# Fitting a nanobody to the strands of 5-formyltetrahydrofolate cyclo-ligase

How do you cover a greasy surface that has charges right beside it? On this target, 5-formyltetrahydrofolate cyclo-ligase from Pseudomonadota, strands rich in leucine, isoleucine and valine lie next to a polar N-terminal loop. A binder has to shield the hydrocarbon from water without stranding the polar groups nearby.

Our binder is a 121-residue nanobody, and each step tries a mutation on the baseline, the best design so far. All structures and binding outcomes here are computed, not measured.

Target sequence, possibly a single domain of the enzyme: SETRPDLVVCPLLAFDAKGHRLGQGGGYYDRTLHQLRLEGPIIAIGLAFAEQEVEALPADDLDQRLDGILTETGYRAFS

Starting nanobody: QVQLVESGGGLVQAGGSLRLSCAASGFTGIMLFAHWYRQAPGKEREWVAAIIILDGRTHYADSVKGRFTISRDNAKNTVYLQMNSLKPEDTAVYYCNVRELVGITETEDYWGQGTQVTVSS

Predicted starting complex, target first:
Amino acid sequence: SETRPDLVVCPLLAFDAKGHRLGQGGGYYDRTLHQLRLEGPIIAIGLAFAEQEVEALPADDLDQRLDGILTETGYRAFS
Amino acid sequence: QVQLVESGGGLVQAGGSLRLSCAASGFTGIMLFAHWYRQAPGKEREWVAAIIILDGRTHYADSVKGRFTISRDNAKNTVYLQMNSLKPEDTAVYYCNVRELVGITETEDYWGQGTQVTVSS
């Protein structure tokens, strides 16, 4: 059965069109999202300026993807 | 001051329909996420449906899937719950919950006072 989803707003230094993010370091948001997603559905929304988008970011199996990004130009959902 | 006002409740025969509204006012930030909950007498409050305000994606509890539809009208800052094929077990006070982005990463949850839905057999 579907459980209630929750939502987390994540700060970042950079993001790409696939929803990968470069954080401030330390891995806090990746660890927090991982833990929360073990417990139920979590919607991760990045908060950034549009100029922080880059062509591609490296990602590994432990990185937590964003579901969408909110910038001064609006909101964009990642698929 | 943020206010959420639910309306649209009432008495309806089983098999009928109602549309609930949750009108939001006083927000200075962005509404991110909305939920409907319900609480029947003597029972715990239960989650019914959710909508991501920003993109319109929806989620439903199994007990209402296929019968209820959550939606929003961002121009009016209003969230709706269309309830079809109502059953007596849907009788409850229905509450709206909205999460607002209030700071850079800070959010606040707000609750309405509820609207009564009574489904007669």
């Amino acid at each position: 059965s579907e459980t209630r989803p929750d939502l987390v707003v994540c700060p970042l230094l950079a993001f790409d069109a696939k929803g990968h993010r470069l954080g401030q370091g330390g891995g806090y948001y990746d660890r927090t999202l991982h833990q929360l997603r073990l417990e139920g559905p979590i919607i991760a929304i990045g908060l950034a300026f549009a100029e922080q988008e880059v062509e591609a970011l490296p990602a590994d199996d432990l990185d937590q993807r964003l579901d969408g990004i909110l910038t001064e130009t609006g909101y964009r959902a990642f698929s | 001051q943020v206010q959420l006002v639910e309306s649209g409740g009432g008495l309806v025969q089983a098999g009928g329909s109602l549309r609930l509204s949750c009108a939001a006012s006083g927000f200075t930030g962005i509404m991110l996420f909305a939920h409907w909950y319900r609480q029947a007498p003597g029972k715990e409050r239960e989650w019914v449906a959710a909508i991501i305000i920003l993109d319109g994606r929806t989620h439903y509890a199994d007990s209402v899937k296929g019968r209820f539809t959550i939606s929003r009208d961002n121009a009016k800052n209003t969230v709706y719950l269309q309830m079809n094929s109502l059953k007596p077990e849907d009788t409850a006070v229905y509450y709206c919950n909205v999460r607002e982005l209030v700071g850079i990463t800070e959010t606040e949850d707000y609750w309405g006072q509820g609207t009564q839905v009574t489904v007669s057999s």

Numbering runs sequentially along each chain, with no antibody scheme applied.

## CDR2 over the strands

Step 1. The nanobody's I52, in CDR2, rests against the target's I43. What does an aromatic ring, I52F, do here?

Result: The mutation is predicted to strengthen binding, and F52 joins the baseline. The ring keeps I43 and reaches the target's I45 and Y75, while the nanobody's R57 meets I43 and forms a salt bridge with the target's D67. Wider hydrophobic coverage probably outweighs the loss of hydrogen bonds from the nanobody's D55 to Y75 and from its R99 to the target's L7 backbone.

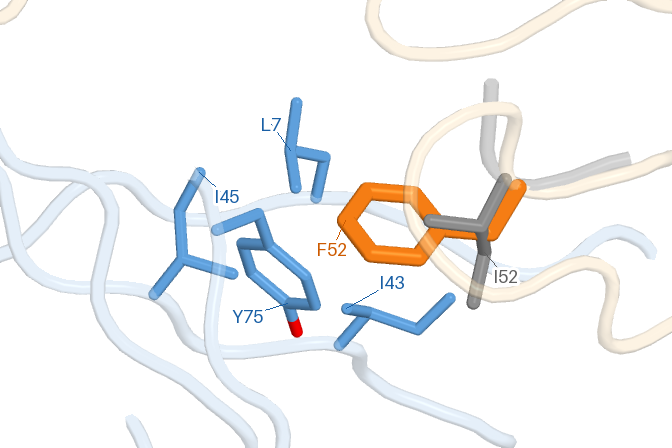
I52F beside L7, I43, I45 and Y75, with the old side chain in gray, the new one in orange and target residues in blue. Dashes in these pictures mark polar contacts in a single prediction; the description keeps to bonds found in a majority of the models.

## CDR1 and CDR3 near L70 and V9

Step 2. In CDR1, I30 leans on the target's L70. Does a ring matter here, as I30Y?

Result: Predicted binding is about the same, so I30 stays. Tyrosine touches L70 just as isoleucine does, and its extra bulk finds no new partner.

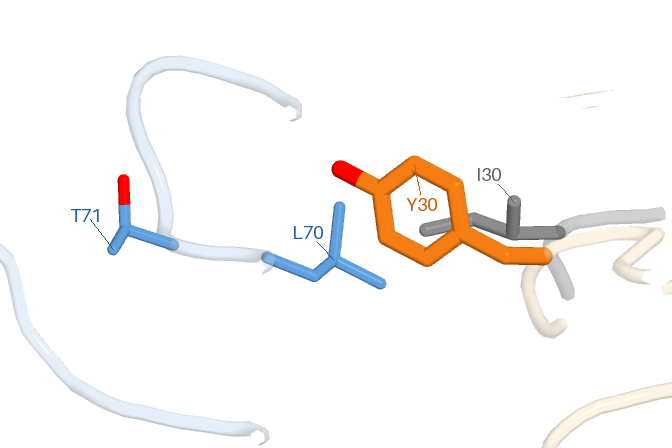
I30Y with the target's L70 and T71.

Step 3. What about I30L, which offers L70 the same atoms with the branch moved outward?

Result: No real change in binding is predicted, and the baseline stands. Leucine holds the L70 contact, and the nanobody's F33 picks up the target's D6. Branching seems unimportant here.

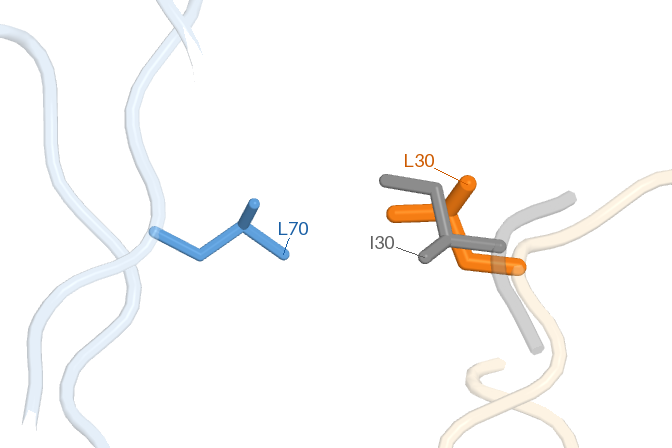
I30L with the target's L70.

Step 4. In the baseline, T105 of CDR3 sits against the target's V9. What happens when T105A trims it?

Result: Binding is predicted to hold level, and threonine is kept. Alanine only grazes the target's V9 and L47, which suggests that the original contact contributes little.

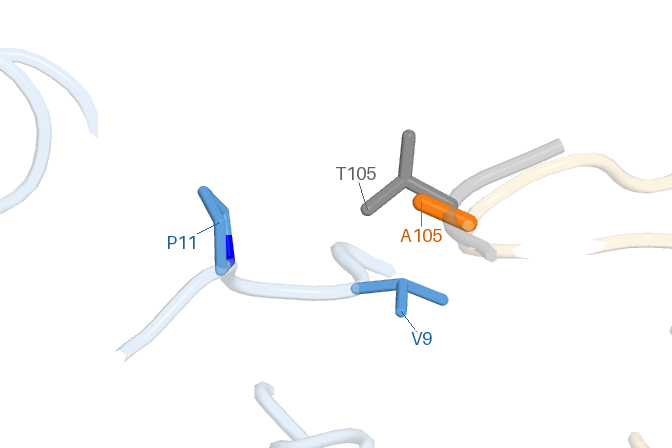
T105A with the target's V9 and P11.

## The hydrophobic patch from L7 to L47

Step 5. The nanobody's L32, in CDR1, lies on the target's L7. How does the larger L32F fare?

Result: This variant is predicted to bind worse and is dropped. Phenylalanine touches the target's L7, I45 and L70, and the nanobody's H59 gains a hydrogen bond to the target's E2. These added contacts do not explain the decline, though the rigid ring may fit less comfortably than leucine.

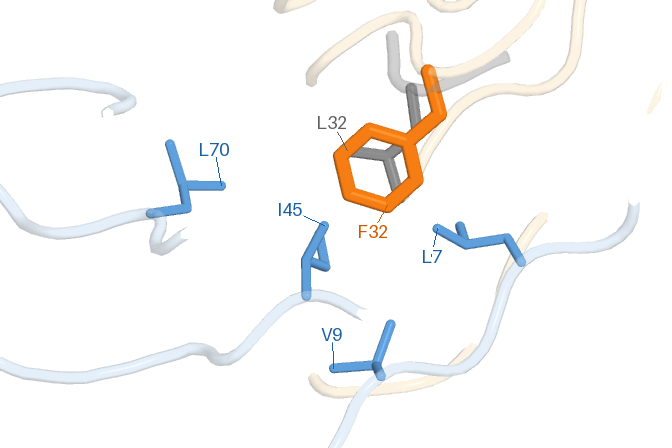
L32F among the target's L7, V9, I45 and L70.

Step 6. F52 covers the target's I43, I45 and Y75. What follows from a small polar amide, F52N?

Result: Weaker binding is predicted, so F52 remains. Asparagine hardly reaches those residues, the nanobody's I30 leaves L70, and its R57 loses I43 and D67. Its R99 and L101 regain their contacts with the target's L7 backbone and V9, but that apparently cannot make up for uncovering the hydrophobic patch.

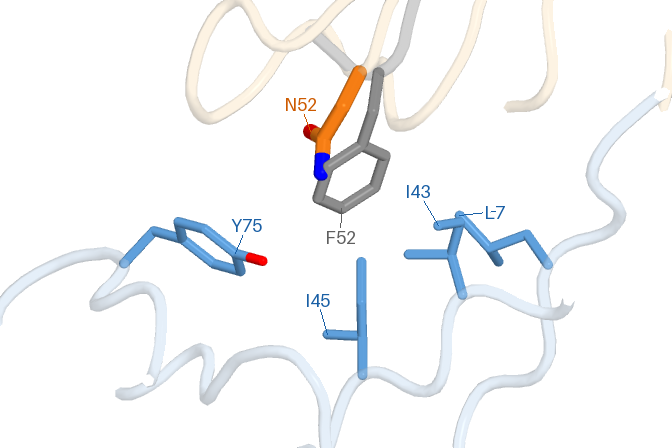
F52N with the target's L7, I43, I45 and Y75.

Step 7. L101 in CDR3 now contacts the target's L47. What does L101V, one carbon shorter, do?

Result: The change is predicted to diminish binding and is not kept. Valine only brushes L47, although the nanobody's L32 gains the target's I45. Leucine's reach is probably needed to span the gap.

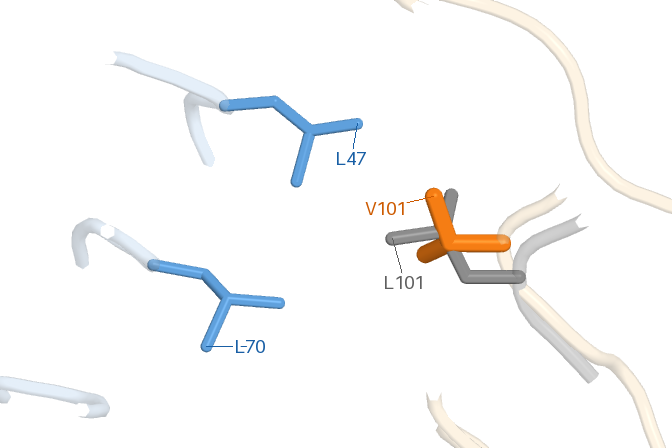
L101V with the target's L47 and L70.

## Around Y75, L7 and L70

Step 8. L54 in CDR2 lies against the ring of the target's Y75. How does its isomer do, in L54I?

Result: The nanobody is predicted to bind far worse, and L54 stays. No reliable pose emerges, so there are no contacts to interpret. Since size and greasiness are unchanged, shape is the likely issue: isoleucine branches right next to the backbone.

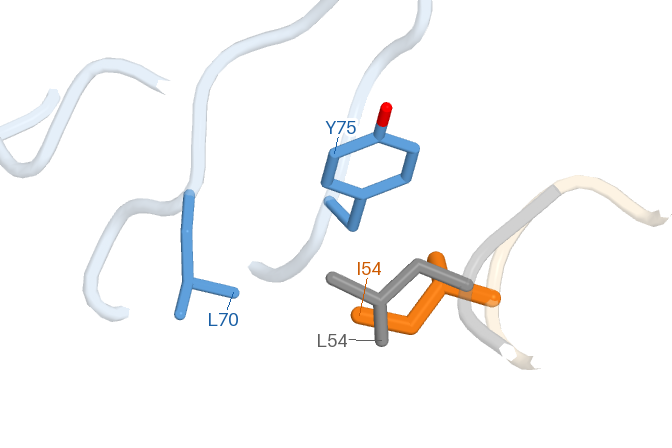
L54I with the target's L70 and Y75.

Step 9. Back in CDR1, what if L32R replaces the leucine on the target's L7 with a long, charged side chain?

Result: Binding is predicted to weaken, and the mutation is discarded. Arginine scarcely meets L7, and the nanobody shifts. Its F33 trades the target's P5 and L7 for D6, its H35 leaves the target's R4 to hydrogen-bond with D6, and its M31 finds I45. With phenylalanine also falling short, this spot seems to suit a medium-sized aliphatic group.

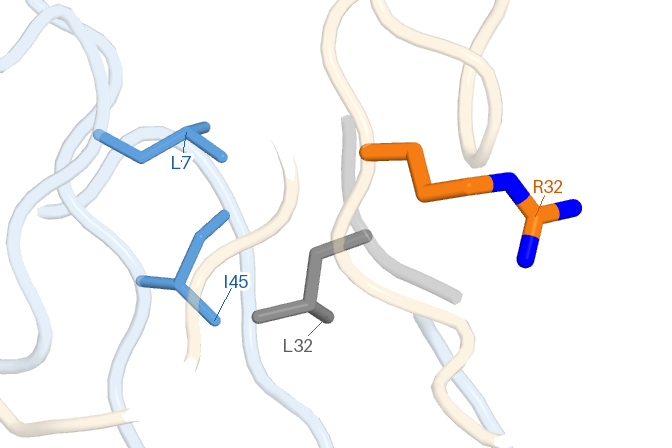
L32R with the target's L7 and I45.

Step 10. What does L54E do, putting a carboxylate where leucine meets the target's Y75?

Result: A large loss of binding is predicted, with no trustworthy placement of the nanobody, and the baseline is unchanged. Glutamate branches farther out than isoleucine, but its charge is probably a poor substitute for leucine's nonpolar tip.

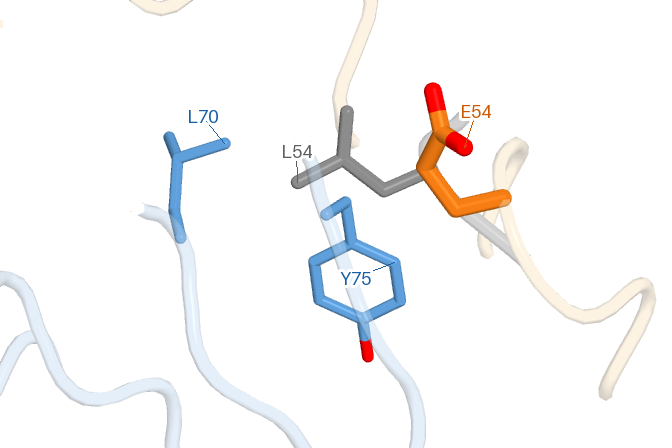
L54E with the target's L70 and Y75.

Step 11. Does the flexible, unbranched I30M alter the contact between I30 and the target's L70?

Result: Predicted binding is essentially unchanged, and I30 is retained. Methionine sits on L70, and the nanobody's F33 again picks up D6. Every residue tried here finds the same partner, suggesting a roomy edge of the interface.

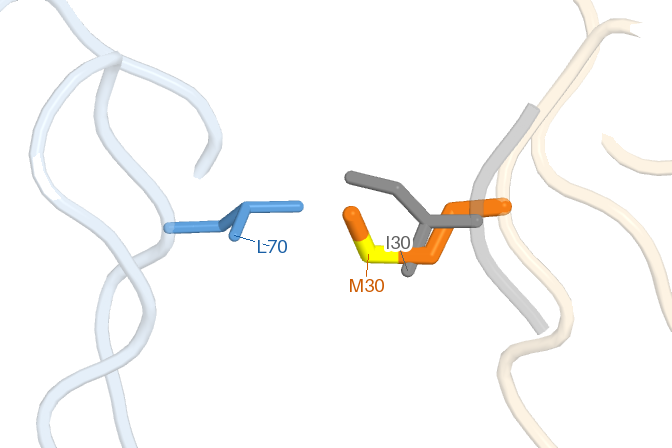
I30M with the target's L70.

Step 12. With F52 on the target's I43, I45 and Y75, what does the bigger ring system of F52W bring?

Result: Tryptophan is predicted to bind worse, so phenylalanine stays. It keeps those partners, adds the target's L7 and hydrogen-bonds to Y75. The contacts alone do not account for the outcome; the indole may be too bulky to settle without strain.

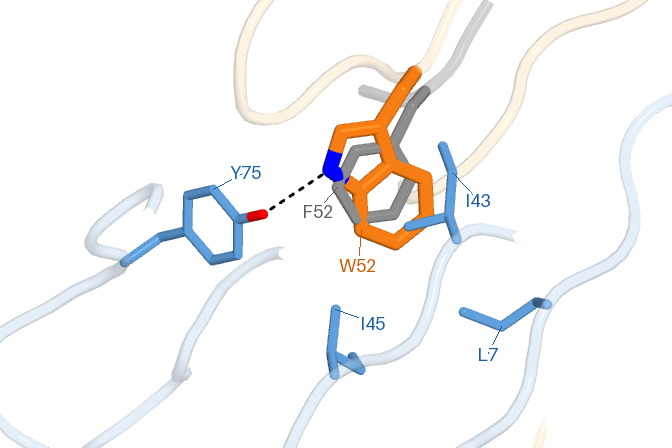
F52W with the target's L7, I43, I45 and Y75.

Step 13. D55 in CDR2 touches the target's Y75. What happens when D55Y offers that tyrosine another tyrosine?

Result: The swap is predicted to weaken binding sharply and is set aside. The complex cannot be modelled with confidence, so the cause is uncertain. Aspartate often stabilizes tight turns, and it may be shaping this loop.

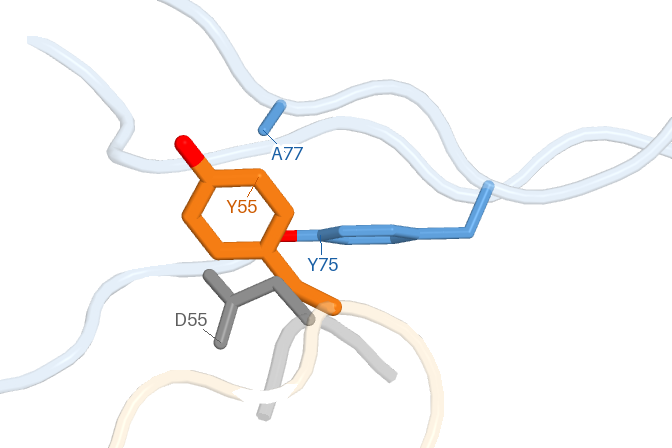
D55Y with the target's Y75 and A77.

Step 14. How does the small, hydroxyl-bearing L54T compare with leucine against the target's Y75?

Result: Far weaker binding is predicted, again without a dependable pose, and L54 is kept. Isoleucine, glutamate and threonine differ widely in chemistry, so the position seems to need both leucine's shape and its nonpolar character.

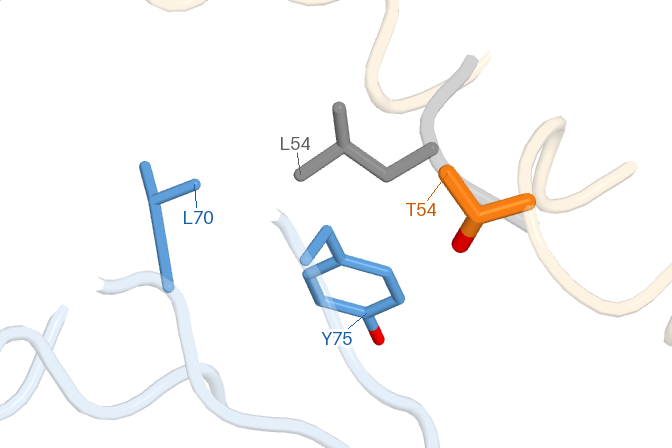
L54T with the target's L70 and Y75.

## The N-terminal loop and neighbouring strands

Step 15. H35 in CDR1 lies against R4 in the target's N-terminal loop. What does the longer ring of H35Y do?

Result: The mutation is predicted to boost binding, and Y35 enters the baseline alongside F52. Tyrosine contacts both R4 and P5 and hydrogen-bonds to the P5 backbone. The nanobody's W47 gains the target's E2 and its L101 gains V9, while the R57 salt bridge to D67 disappears. Tyrosine's length probably lets it anchor the loop at a backbone group.

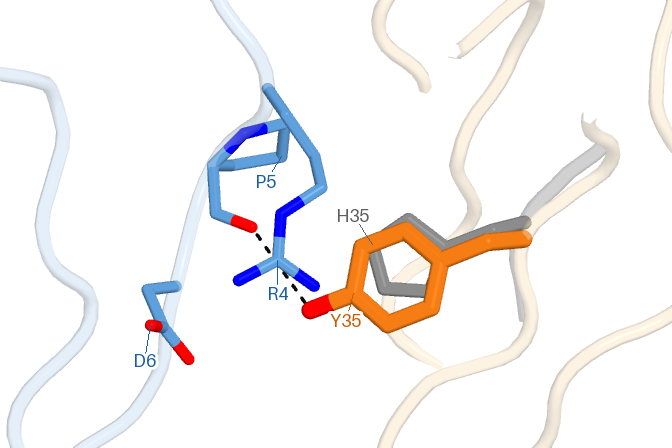
H35Y with the target's R4, P5 and D6.

Step 16. In this baseline, F52 touches the target's L7, I43 and Y75. What does restoring the original residue, F52I, do with Y35 present?

Result: The reversion is predicted to bind much worse, and F52 stays. No convincing pose is found, even though the starting design carries isoleucine here. Y35 evidently does not stand in for the ring, and its benefit may depend on F52.

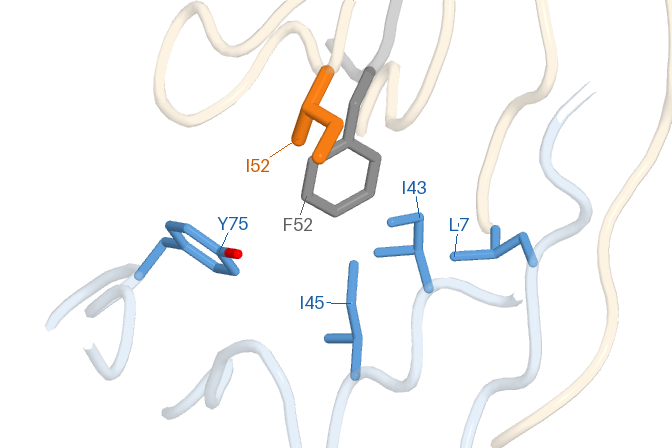
F52I with the target's L7, I43, I45 and Y75.

Step 17. The nanobody's L101 now bridges the target's V9 and L47. How does an aromatic side chain, L101Y, do there?

Result: Predicted binding falls steeply, so leucine remains. Tyrosine keeps L47 but loses V9. Together with the valine result, this points to a space that suits leucine better than either a shorter or a bulkier group.

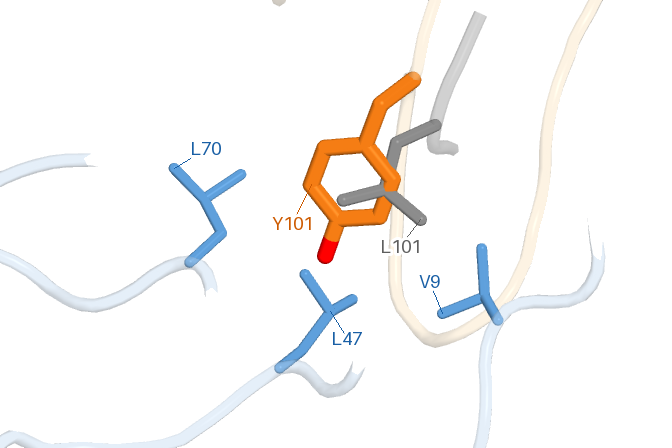
L101Y with the target's V9, L47 and L70.

Step 18. What about D55M, which swaps the aspartate beside the target's Y75 for a flexible, nonpolar chain?

Result: Methionine is predicted to diminish binding and is not carried forward. It touches Y75 and the target's A77, but the nanobody's R57 comes off I43. As with tyrosine, losing aspartate may disturb the arrangement of CDR2.

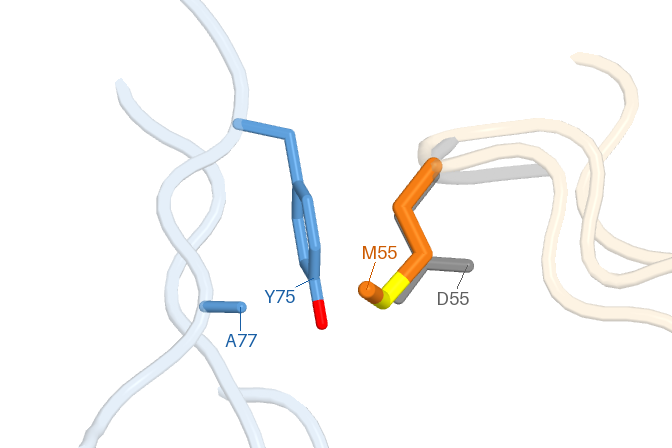
D55M with the target's Y75 and A77.

Step 19. H59 in CDR2 rests on the target's P5. What changes when H59F makes that ring nonpolar?

Result: This design is predicted to bind better and becomes the baseline. Phenylalanine holds P5 and also reaches the target's I43. It likely suits these hydrocarbon neighbours better than histidine, whose nitrogens prefer water or a polar partner.

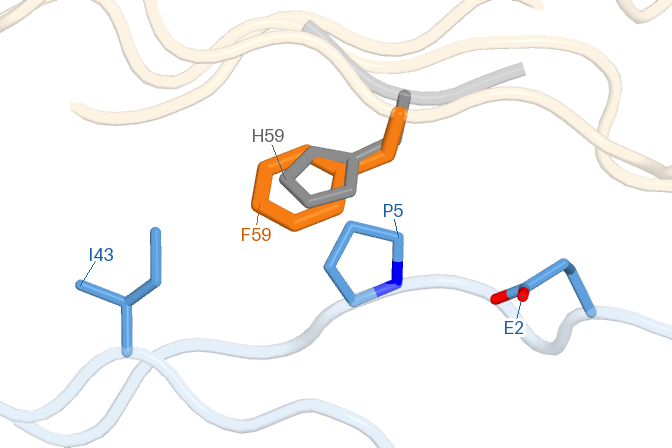
H59F with the target's E2, P5 and I43.

## The whole interface

The best design combines I52F, H35Y and H59F. It is predicted to bind far better than the starting nanobody, and its interface is modelled with confidence.

Final nanobody: QVQLVESGGGLVQAGGSLRLSCAASGFTGIMLFAYWYRQAPGKEREWVAAIFILDGRTFYADSVKGRFTISRDNAKNTVYLQMNSLKPEDTAVYYCNVRELVGITETEDYWGQGTQVTVSS

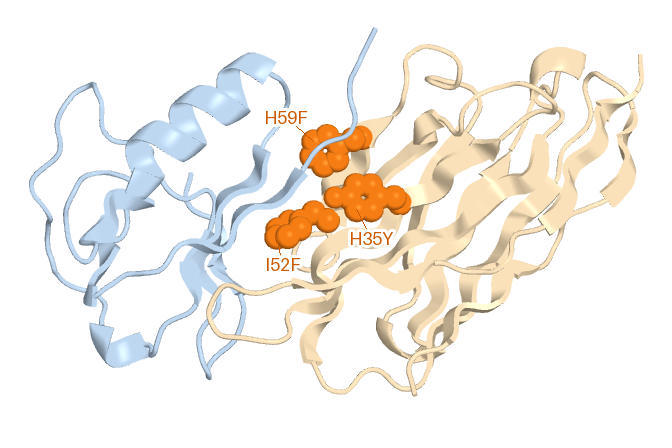
The final complex, with the target in pale blue, the nanobody in pale orange and side chains that differ from the start as orange spheres.

The predictions favor aromatic rings over the target's P5, L7 and I43: phenylalanine at nanobody positions 52 and 59, beside the original F33. They also favor tyrosine at 35, which bonds to the P5 backbone. The nanobody's Y37 and R99 were never varied, but supply a modelled hydrogen bond to the target's R4 and a salt bridge to its D6.

Around this core, leucine is preferred at nanobody position 32 against L7, at 54 against Y75, and at 101 against V9 and L47. Aspartate is the best residue tried at 55. Position 30 accepts varied hydrophobic side chains, and 105 tolerates alanine.

The predictions argue against charge at 32 or 54, against smaller side chains at 52, 54 or 101, and against even the isomer of leucine at 54. They also discourage extra bulk at 32, 55 and 101, or a ring larger than phenylalanine's at 52. On this surface, a side chain's fit appears to matter more than how many neighbours it touches.